Scientist: The target is an LPD11 domain-containing protein from Bacillota.

Target sequence: MGNNKIRTMELIGVDDFNNSVYRCIETGILYKDIAMKGFDAELCTCGNDFYGEPVSPIDADFVIHFKEVPGQITQEEKLNYMLLSRLRSDCEYYLGHGNRNANHLWANNEKEQIKKMKELYNICSDNKKPEWLTYEQILQYEKLMISIK

Starting binder: MSALDFFKLLKELQKKYNVEFNPLEYLIVDMAFTKFIYSGDSDVDEFVDKLDNIVKKIAEEKNQ

Predicted complex (target, then binder):
């Protein structure tokens, strides 16, 4: 059997809602895993757009193989992305409507906030970095929150 | 209440109600904290009680 129903998925990143984003090797089409409770993957179409919303389940006739996933994105890793997202939002609030009030930052402190963000970011392997945050953006927060004050 | 205080509280509440949050459940509790921050409300004890009730409800739904 030529197994023309086999689709091989390569992890390419994680979106803002901690959905793992895969590229199908055979077709180049992007899919998002929307599994919410650590069950088996639930791949959905996303308009072939990393930023796209999940739309329809992948065709059930396909047999899904995941290329080189030595470890799935764990529950802990997903929650670390959510924490990193929270800390970024706290930076935006601090620099905007929060009027530089440190009360909601990590440990009530600008330096500790940036230190924690760097820690969480650096824990991510290169292929698991969030697409919504770069290290350069963290350095910009550091400059604006600590150096420029 | 700092983000660190919130993180510690979430860990304590998950232990109290014997539940582990999935990403959607974390988003729910995170939005509650965001609303607390943006409202300007400084009543931390009231927020903690509200969060306790949210986590309790999450645990009840998971136990069905």
């Amino acid at each position: 059997m030529g197994n023309n129903k086999i689709r091989t998925m390569e992890l390419i990143g994680v979106d803002d809602f901690n959905n793992s984003v895969y590229r199908c090797i055979e077709t180049g089409i992007l899919y998002k895993d929307i599994a919410m409770k650590g069950f088996d993957a639930e791949l959905c179409t996303c308009g072939n757009d990393f930023y796209g919303e999940p739309v329809s389940p992948i065709d059930a006739d396909f047999v899904i193989h995941f290329k080189e996933v030595p470890g799935q994105i764990t529950q802990e890793e997903k929650l670390n992305y959510m924490l990193l997202s929270r800390l970024r939002s706290d930076c935006e609030y601090y620099l905007g409507h929060g009027n530089r009030n440190a009360n909601h930052l990590w440990a009530n402190n600008e330096k500790e906030q940036i230190k924690k963000m760097k820690e969480l970011y650096n824990i991510c392997s290169d292929n698991k970095k969030p697409e919504w945050l770069t290290y350069e953006q963290i350095l910009q927060y550091e400059k604006l929150m600590i150096s420029i004050k | 209440m700092s983000a660190l205080d919130f993180f510690k509280l979430l860990k304590e509440l998950q232990k109290k109600y014997n539940v582990e949050f999935n990403p959607l459940e974390y988003l729910i509790v995170d939005m509650a904290f965001t609303k607390f921050i943006y409202s300007g409300d400084s009543d931390v004890d009231e927020f903690v009680d509200k969060l306790d009730n949210i986590v309790k409800k999450i645990a009840e739904e998971k136990n069905q």

All structures and binding effects here are predicted from modelled interfaces, not measured.

In the binder, Asn22 rests against target Lys37, Pro23 against target Lys78, and Thr34 hydrogen-bonds to target Arg86. Do Asn22 to Ala, Pro23 to Val and Thr34 to Trp together reduce affinity?

Colleague: Yes, predicted affinity falls sharply, and no reliable pose emerges. Trp may be too bulky beside target Arg86, though any edit could be responsible. The starting design remains the parent.

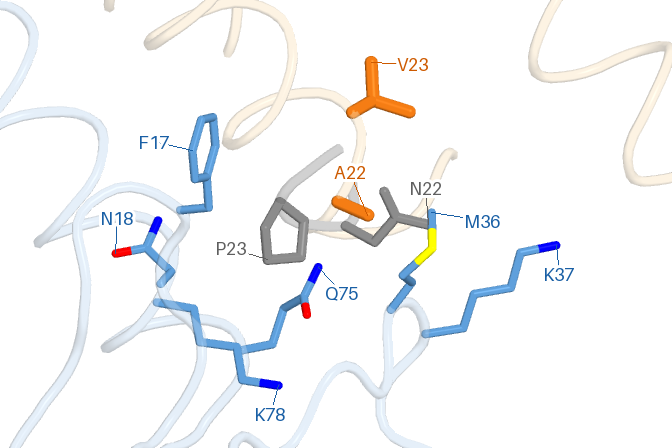
Pro23 to Val and Asn22 to Ala near target Lys37 and Lys78, with old side chains gray, new ones orange and target residues blue. Each close-up shows one of several predicted models, with close polar atoms joined by dashes; some don't hold up in repeat predictions, and the text doesn't count them.

Scientist: I can only fund improvements. Do Ser2 to Asp and Leu4 to Lys qualify? Both old residues touch target Ala107; Ser2 also meets Asn103 and Asn108, and Leu4 meets Trp106.

Colleague: They don't; predicted binding goes down, with the pose uncertain. Charges may suit this uncharged target loop poorly.

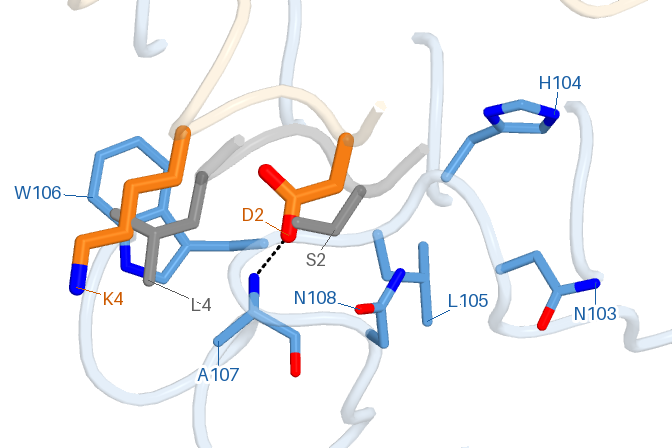
Ser2 to Asp and Leu4 to Lys by target Trp106 and Asn108.

Scientist: Tell me whether Ala3 to Gly, Leu4 to Phe, Phe21 to Val and Tyr38 to Lys affect binding. Ala3 and Leu4 contact target Trp106, Phe21's backbone bonds to target Gln75, and Tyr38 lies against target Tyr93.

Colleague: They seem to: modelled binding weakens greatly, without a dependable pose. Gly could loosen the binder's first helix, among other possibilities.

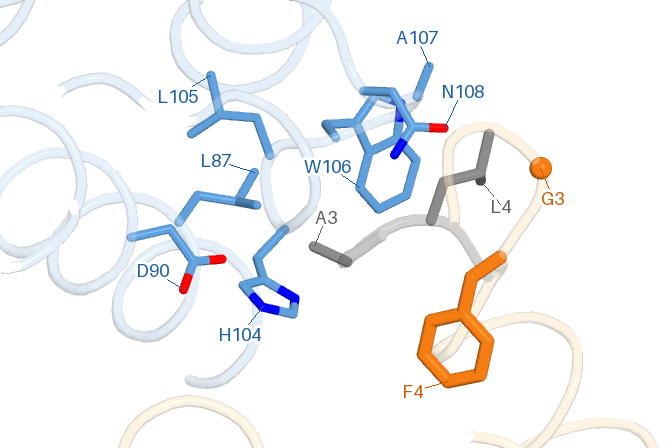
Ala3 to Gly and Leu4 to Phe by target His104 and Trp106.

Scientist: Do Leu4 to Ala, Leu24 to Met, Asp30 to Pro and Phe33 to Tyr reduce affinity? Leu4 meets target Trp106, Asp30 forms a salt bridge with target Arg86, and the others only graze the target.

Colleague: Yes, computed affinity plunges and placement is uncertain. Pro removes the charge and probably distorts the second helix.

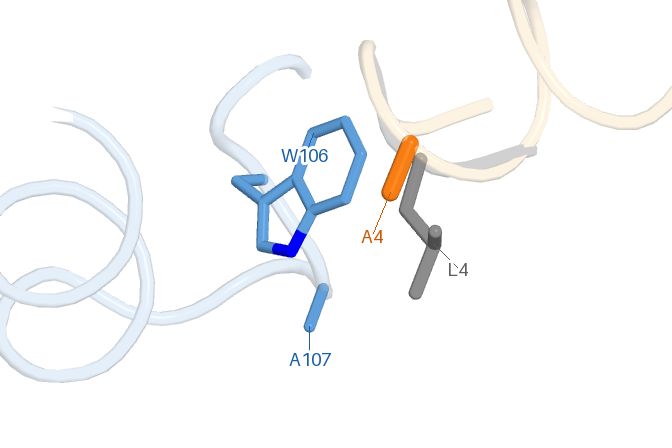
Leu4 to Ala by target Trp106 and Ala107.

Scientist: Are Ala3 to Gln, Tyr26 to Met and Phe33 to Met worth funding? Ala3 bonds backbone to backbone with target His104 and Leu105, Tyr26 covers target Leu79 and Met82, and Phe33 brushes target Arg86.

Colleague: No, predicted binding drops steeply, leaving no trustworthy pose. Gln may be too long for a position so near the target's backbone.

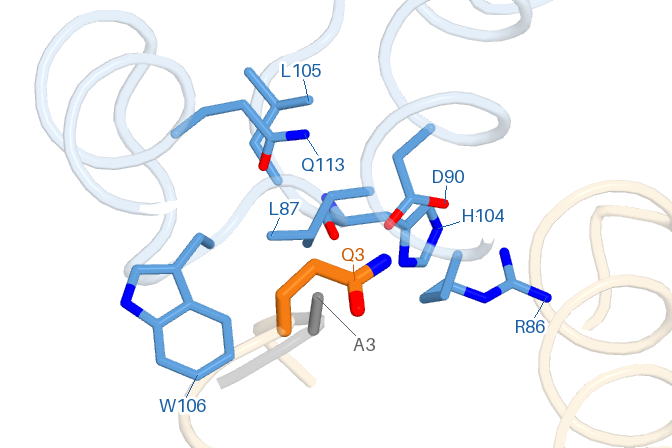
Ala3 to Gln near target Asp90 and His104.

Scientist: Tell me whether Ala3 to Thr, Leu4 to Gln, Phe21 to Leu and Asn22 to Ser matter. The first pair touches target Trp106, the second target Gln75 and Lys37.

Colleague: They don't appear to; predicted binding holds and the parent stays. Thr3 hydrogen-bonds to target Asp90 and the His104 backbone, while the other three keep those partners. Lost contacts at binder Ser2 and Phe7 may offset the gain.

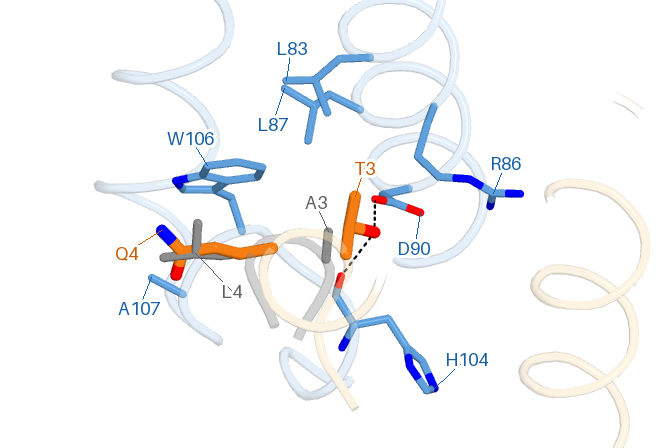
Ala3 to Thr and Leu4 to Gln near target Asp90, His104 and Trp106.

Scientist: Do Glu20 to Gln, Phe21 to Met, Asn22 to Tyr and Phe33 to Met reduce affinity? Glu20 has no lasting contact, Phe21 and Asn22 meet target Gln75 and Lys37, and Phe33 skims target Arg86.

Colleague: No, predicted affinity is steady, so the parent is kept. Tyr22 still leans on target Lys37, and Met21 only grazes Gln75. This binder loop seems tolerant.

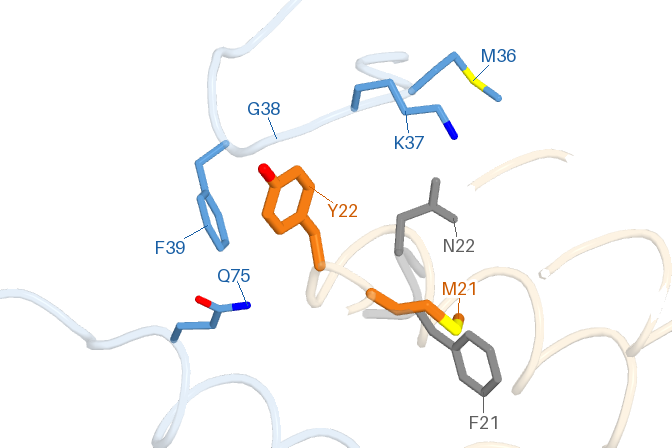
Asn22 to Tyr and Phe21 to Met near target Lys37 and Gln75.

Scientist: Do Leu4 to Phe and Glu20 to Ser make my budget? Of the two, only Leu4 holds the target, at Trp106 and Ala107.

Colleague: They don't; computed binding declines and the pose is doubtful. Position 20 has already tolerated a change, so I suspect the rigid ring at 4.

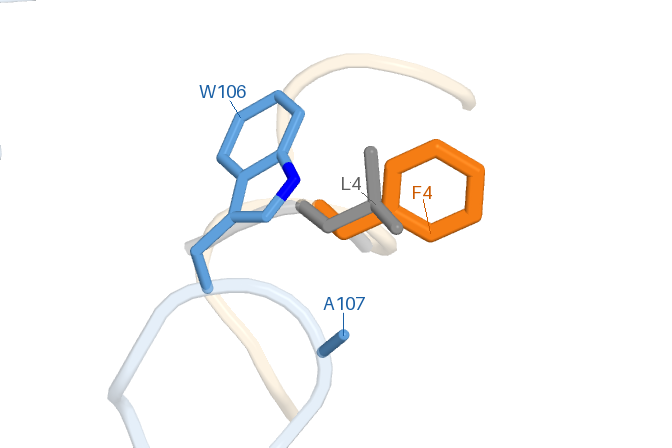
Leu4 to Phe by target Trp106 and Ala107.

Scientist: Tell me whether Ala3 to Arg with Leu4 to Phe affects binding. Both old residues adjoin target Trp106.

Colleague: It seems to: predicted binding weakens, with no settled pose. Crowding is plausible, and every variant carrying Phe4 has fared poorly.

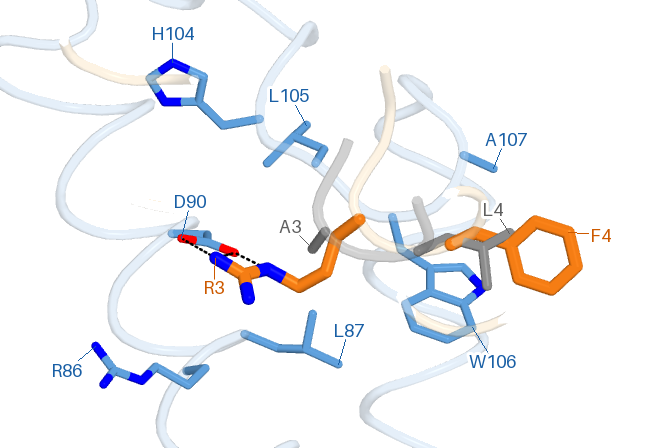
Ala3 to Arg and Leu4 to Phe near target Asp90 and Trp106.

Scientist: Do Tyr26 to Trp and Asp30 to Glu reduce affinity? Tyr26 sits on target Leu79 and Met82, and Asp30 pairs with target Arg86.

Colleague: Yes, modelled affinity decreases and the pose is unclear. The charge survives, but both side chains grow, perhaps beyond the room available.

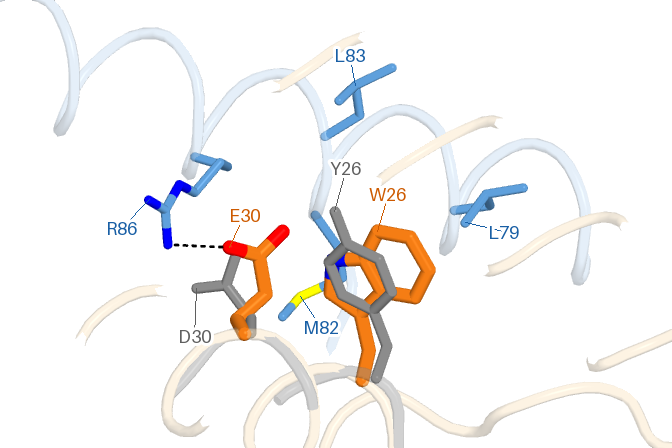
Tyr26 to Trp and Asp30 to Glu by target Met82 and Arg86.

Scientist: Would Met1 to Ile, Asn22 to Met and Asp30 to Thr earn funding? The old residues engage target His104, Lys37 and Arg86, respectively.

Colleague: No, predicted binding falls a long way, without a credible pose. Thr cannot form the salt bridge, a likely cost.

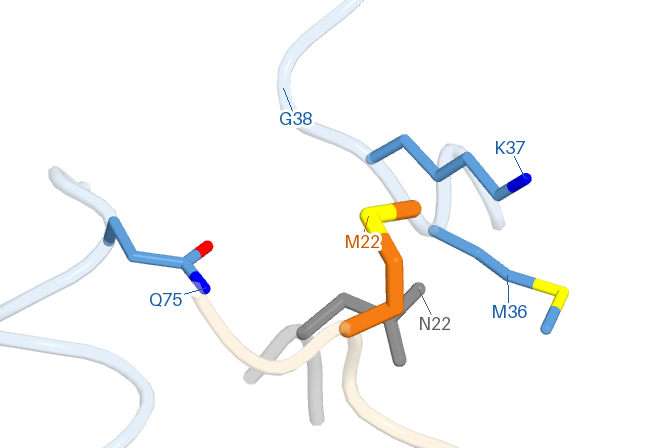
Asn22 to Met near target Met36 and Lys37.

Scientist: Tell me whether Ser2 to Asn, Ala3 to Ser, Leu4 to Gln and Lys35 to Arg affect binding. The first three line the target loop from Asn103 to Asn108; Lys35 has no steady partner.

Colleague: They seem to: predicted binding improves, making this the parent. In a shifted pose, Asn2 hydrogen-bonds to target Asn108, Ser3 to target Asp90 and the His104 backbone, and Gln4 keeps target Trp106. Arg35 stays unengaged. Small polar groups probably suit this site, but Thr3 made similar bonds without an overall gain, so credit is uncertain.

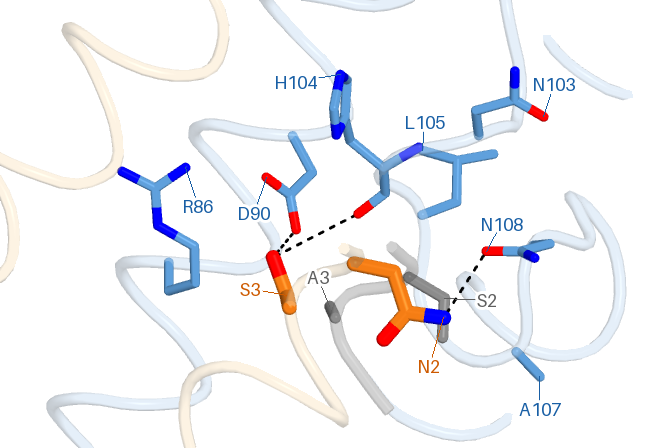
Ala3 to Ser and Ser2 to Asn near target Asp90, His104 and Asn108.

Scientist: Do Tyr26 to Leu and Tyr38 to Arg reduce affinity? Tyr26 now touches target Met82 and bonds to its backbone, while Tyr38 meets target Tyr93 and His97.

Colleague: No, predicted affinity increases, and both edits carry forward. Leu26 nestles against target Lys78 and Met82, and Arg38 hydrogen-bonds to target Ser89. As the pose moves, binder Phe6 reaches target Met82 and Phe7 reaches Leu79. The smaller Leu may let these nonpolar surfaces fit more closely.

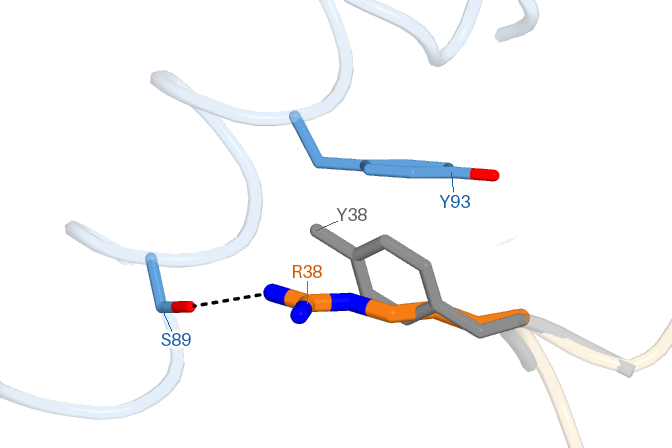
Tyr38 to Arg by target Ser89 and Tyr93.

Scientist: Do Thr34 to Asp, Lys56 to Arg and Lys57 to Ser merit funding? Thr34 hydrogen-bonds to target Arg86; neither lysine has a steady contact.

Colleague: They do; computed binding goes up, giving a new parent. Asp34 joins Asp30 in a salt bridge to target Arg86, the likeliest reason, since the other two remain unengaged. The pose also shifts, adding bonds from binder Gln4 and Asn22 to the backbones of target Ala107 and Ala35.

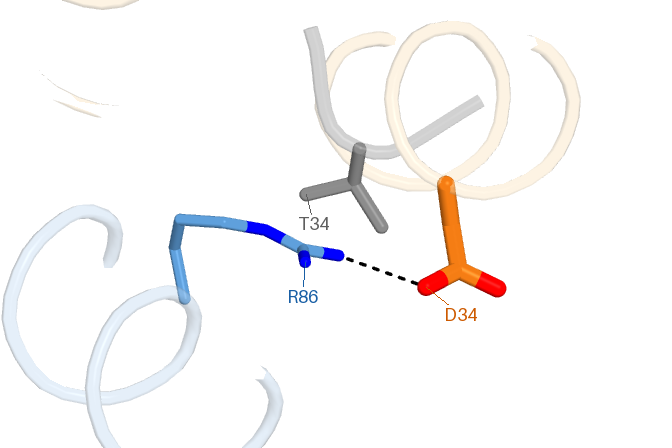
Thr34 to Asp by target Arg86.

Scientist: Tell me whether Phe7 to Met, Glu25 to Gln, Leu26 to Phe and Asp34 to Glu matter. Phe7 spans target Leu79, Met82, Leu83 and Trp106, and Leu26 spans Lys78, Leu79 and Met82. Glu25 grazes target Met36, and Asp34 pairs with Arg86.

Colleague: They seem to: predicted binding weakens drastically. Met7 retains only target Leu83, and Phe26 only Met82. Glu34 keeps the salt bridge, so lost hydrophobic packing is the likelier cause.

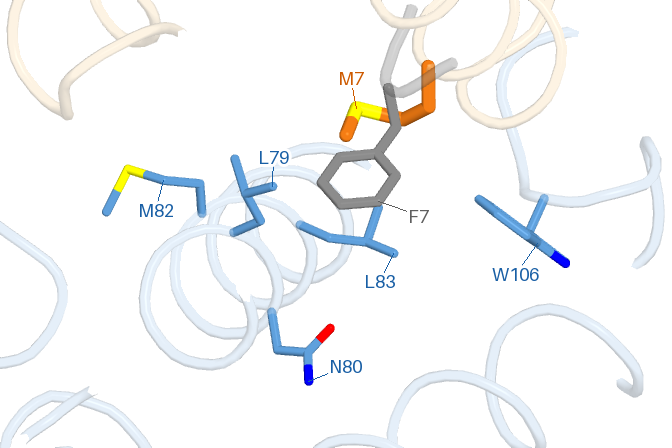
Phe7 to Met near target Leu79, Met82, Leu83 and Trp106.

Scientist: Do Asn2 to Asp, Phe7 to His, Leu10 to Phe and Arg38 to Met reduce affinity? Asn2 bonds to target Asn108, Phe7 fills that hydrophobic patch, and the others now make only glancing contacts.

Colleague: Yes, modelled affinity drops heavily, with no convincing pose. Polar His probably suits the patch badly, and Asp2 has featured in a loss before.

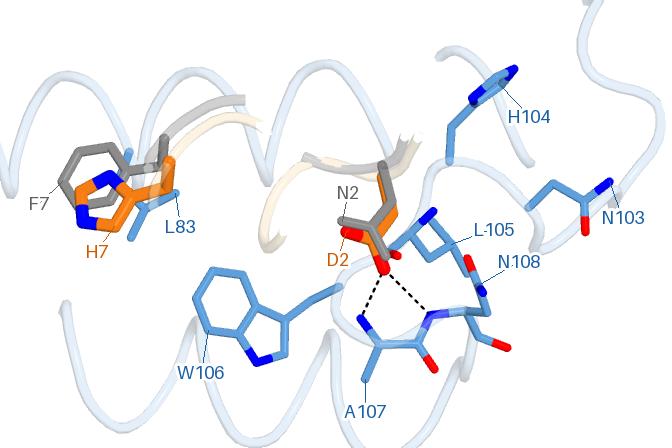
Asn2 to Asp and Phe7 to His near target Leu83, Trp106 and Asn108.

Scientist: Should my budget cover Pro23 to Met and Phe33 to Tyr? The old residues now rest on target Asn18 and Arg86.

Colleague: No, predicted binding is flat, so the parent stands. Met23 meets target Lys78 instead, and Tyr33 stays on Arg86. The pose shifts and binder Ser3 trades hydrogen-bond partners, perhaps evening things out.

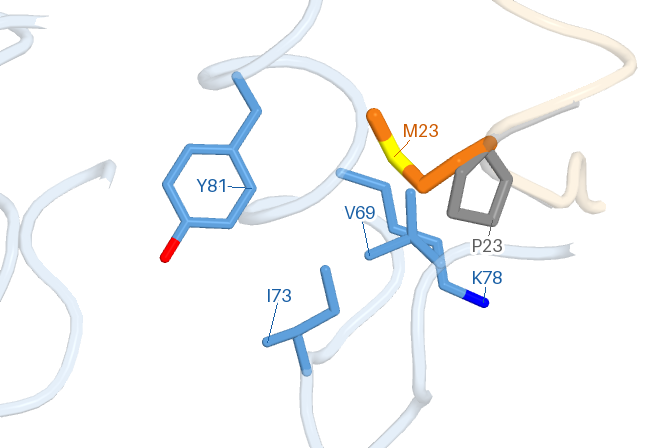
Pro23 to Met near target Lys78 and Tyr81.

Scientist: Tell me whether Met1 to Gln, Phe6 to Tyr, Phe7 to Val and Leu10 to Val affect binding. Both phenylalanines press on target Met82, while Met1 brushes target His104 and Leu10 brushes Leu79.

Colleague: They seem to: computed binding is much weaker and the pose unresolved. Val is probably too short to span the patch as Phe7 does.

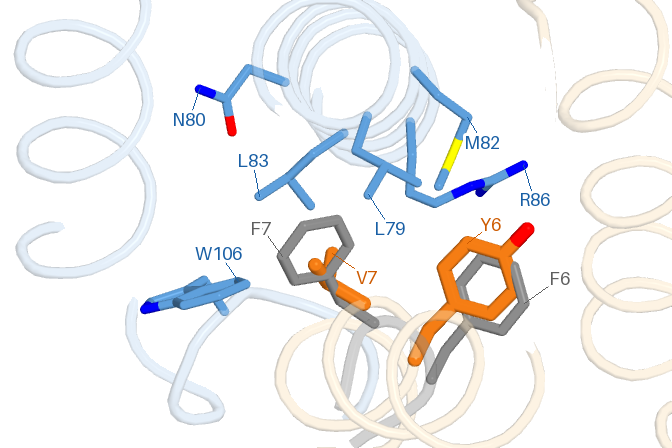
Phe7 to Val and Phe6 to Tyr near target Met82 and Leu83.

Scientist: Do Asn2 to Met, Pro23 to Trp, Asp34 to Tyr and Lys62 to Leu reduce affinity? The old residues contact target Asn108, Asn18, Arg86 and Lys37, respectively.

Colleague: Yes, predicted affinity falls sharply, with no reliable placement. Giving up a side-chain hydrogen bond and a salt bridge while adding bulk could explain it.

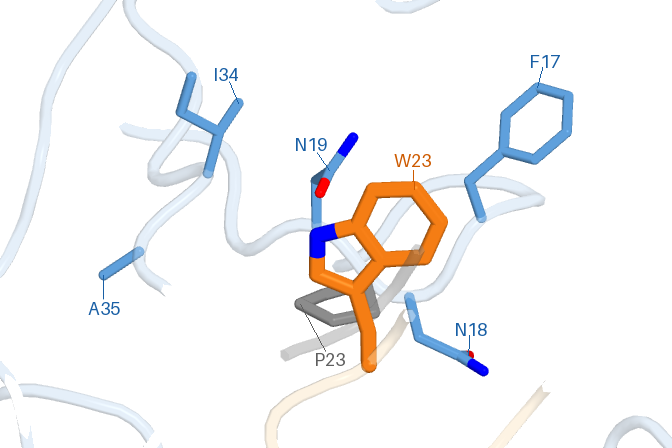
Pro23 to Trp near target Phe17 and Asn18.

Scientist: Which design is best overall?

Colleague: The parent from the step that introduced Asp34, predicted to bind far better than the start, with a confidently modelled interface.

Its sequence: MNSQDFFKLLKELQKKYNVEFNPLELLIVDMAFDRFIRSGDSDVDEFVDKLDNIVRSIAEEKNQ

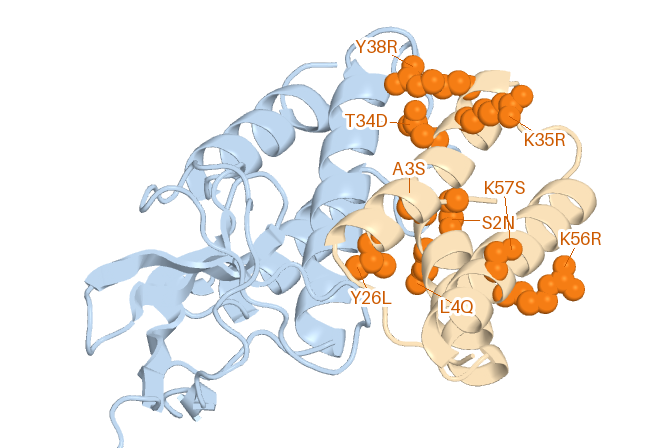
The final complex, with the target pale blue, the binder pale orange and side chains that differ from the start as orange spheres.

Scientist: What does this target want from a binder?

Colleague: The predictions favor hydrophobic cover for target Leu79, Met82, Leu83 and Trp106, supplied by binder Phe6, Phe7 and Leu26. They favor acids around target Arg86, with Asp at binder positions 30 and 34. They also favor neutral polar residues at the binder's tip: Asn2, a small Ser3 and Gln4, hydrogen-bonding to target Asp90 and the loop from His104 to Asn108. Binder positions 20 to 23 and 33 look more forgiving.

They argue against replacing Phe7 or Asp30, charges at 2 and 4, long side chains at 3, and bulky rings at 4 or 34, or in place of Leu26. Every step combines edits, so these single-position preferences remain inferences.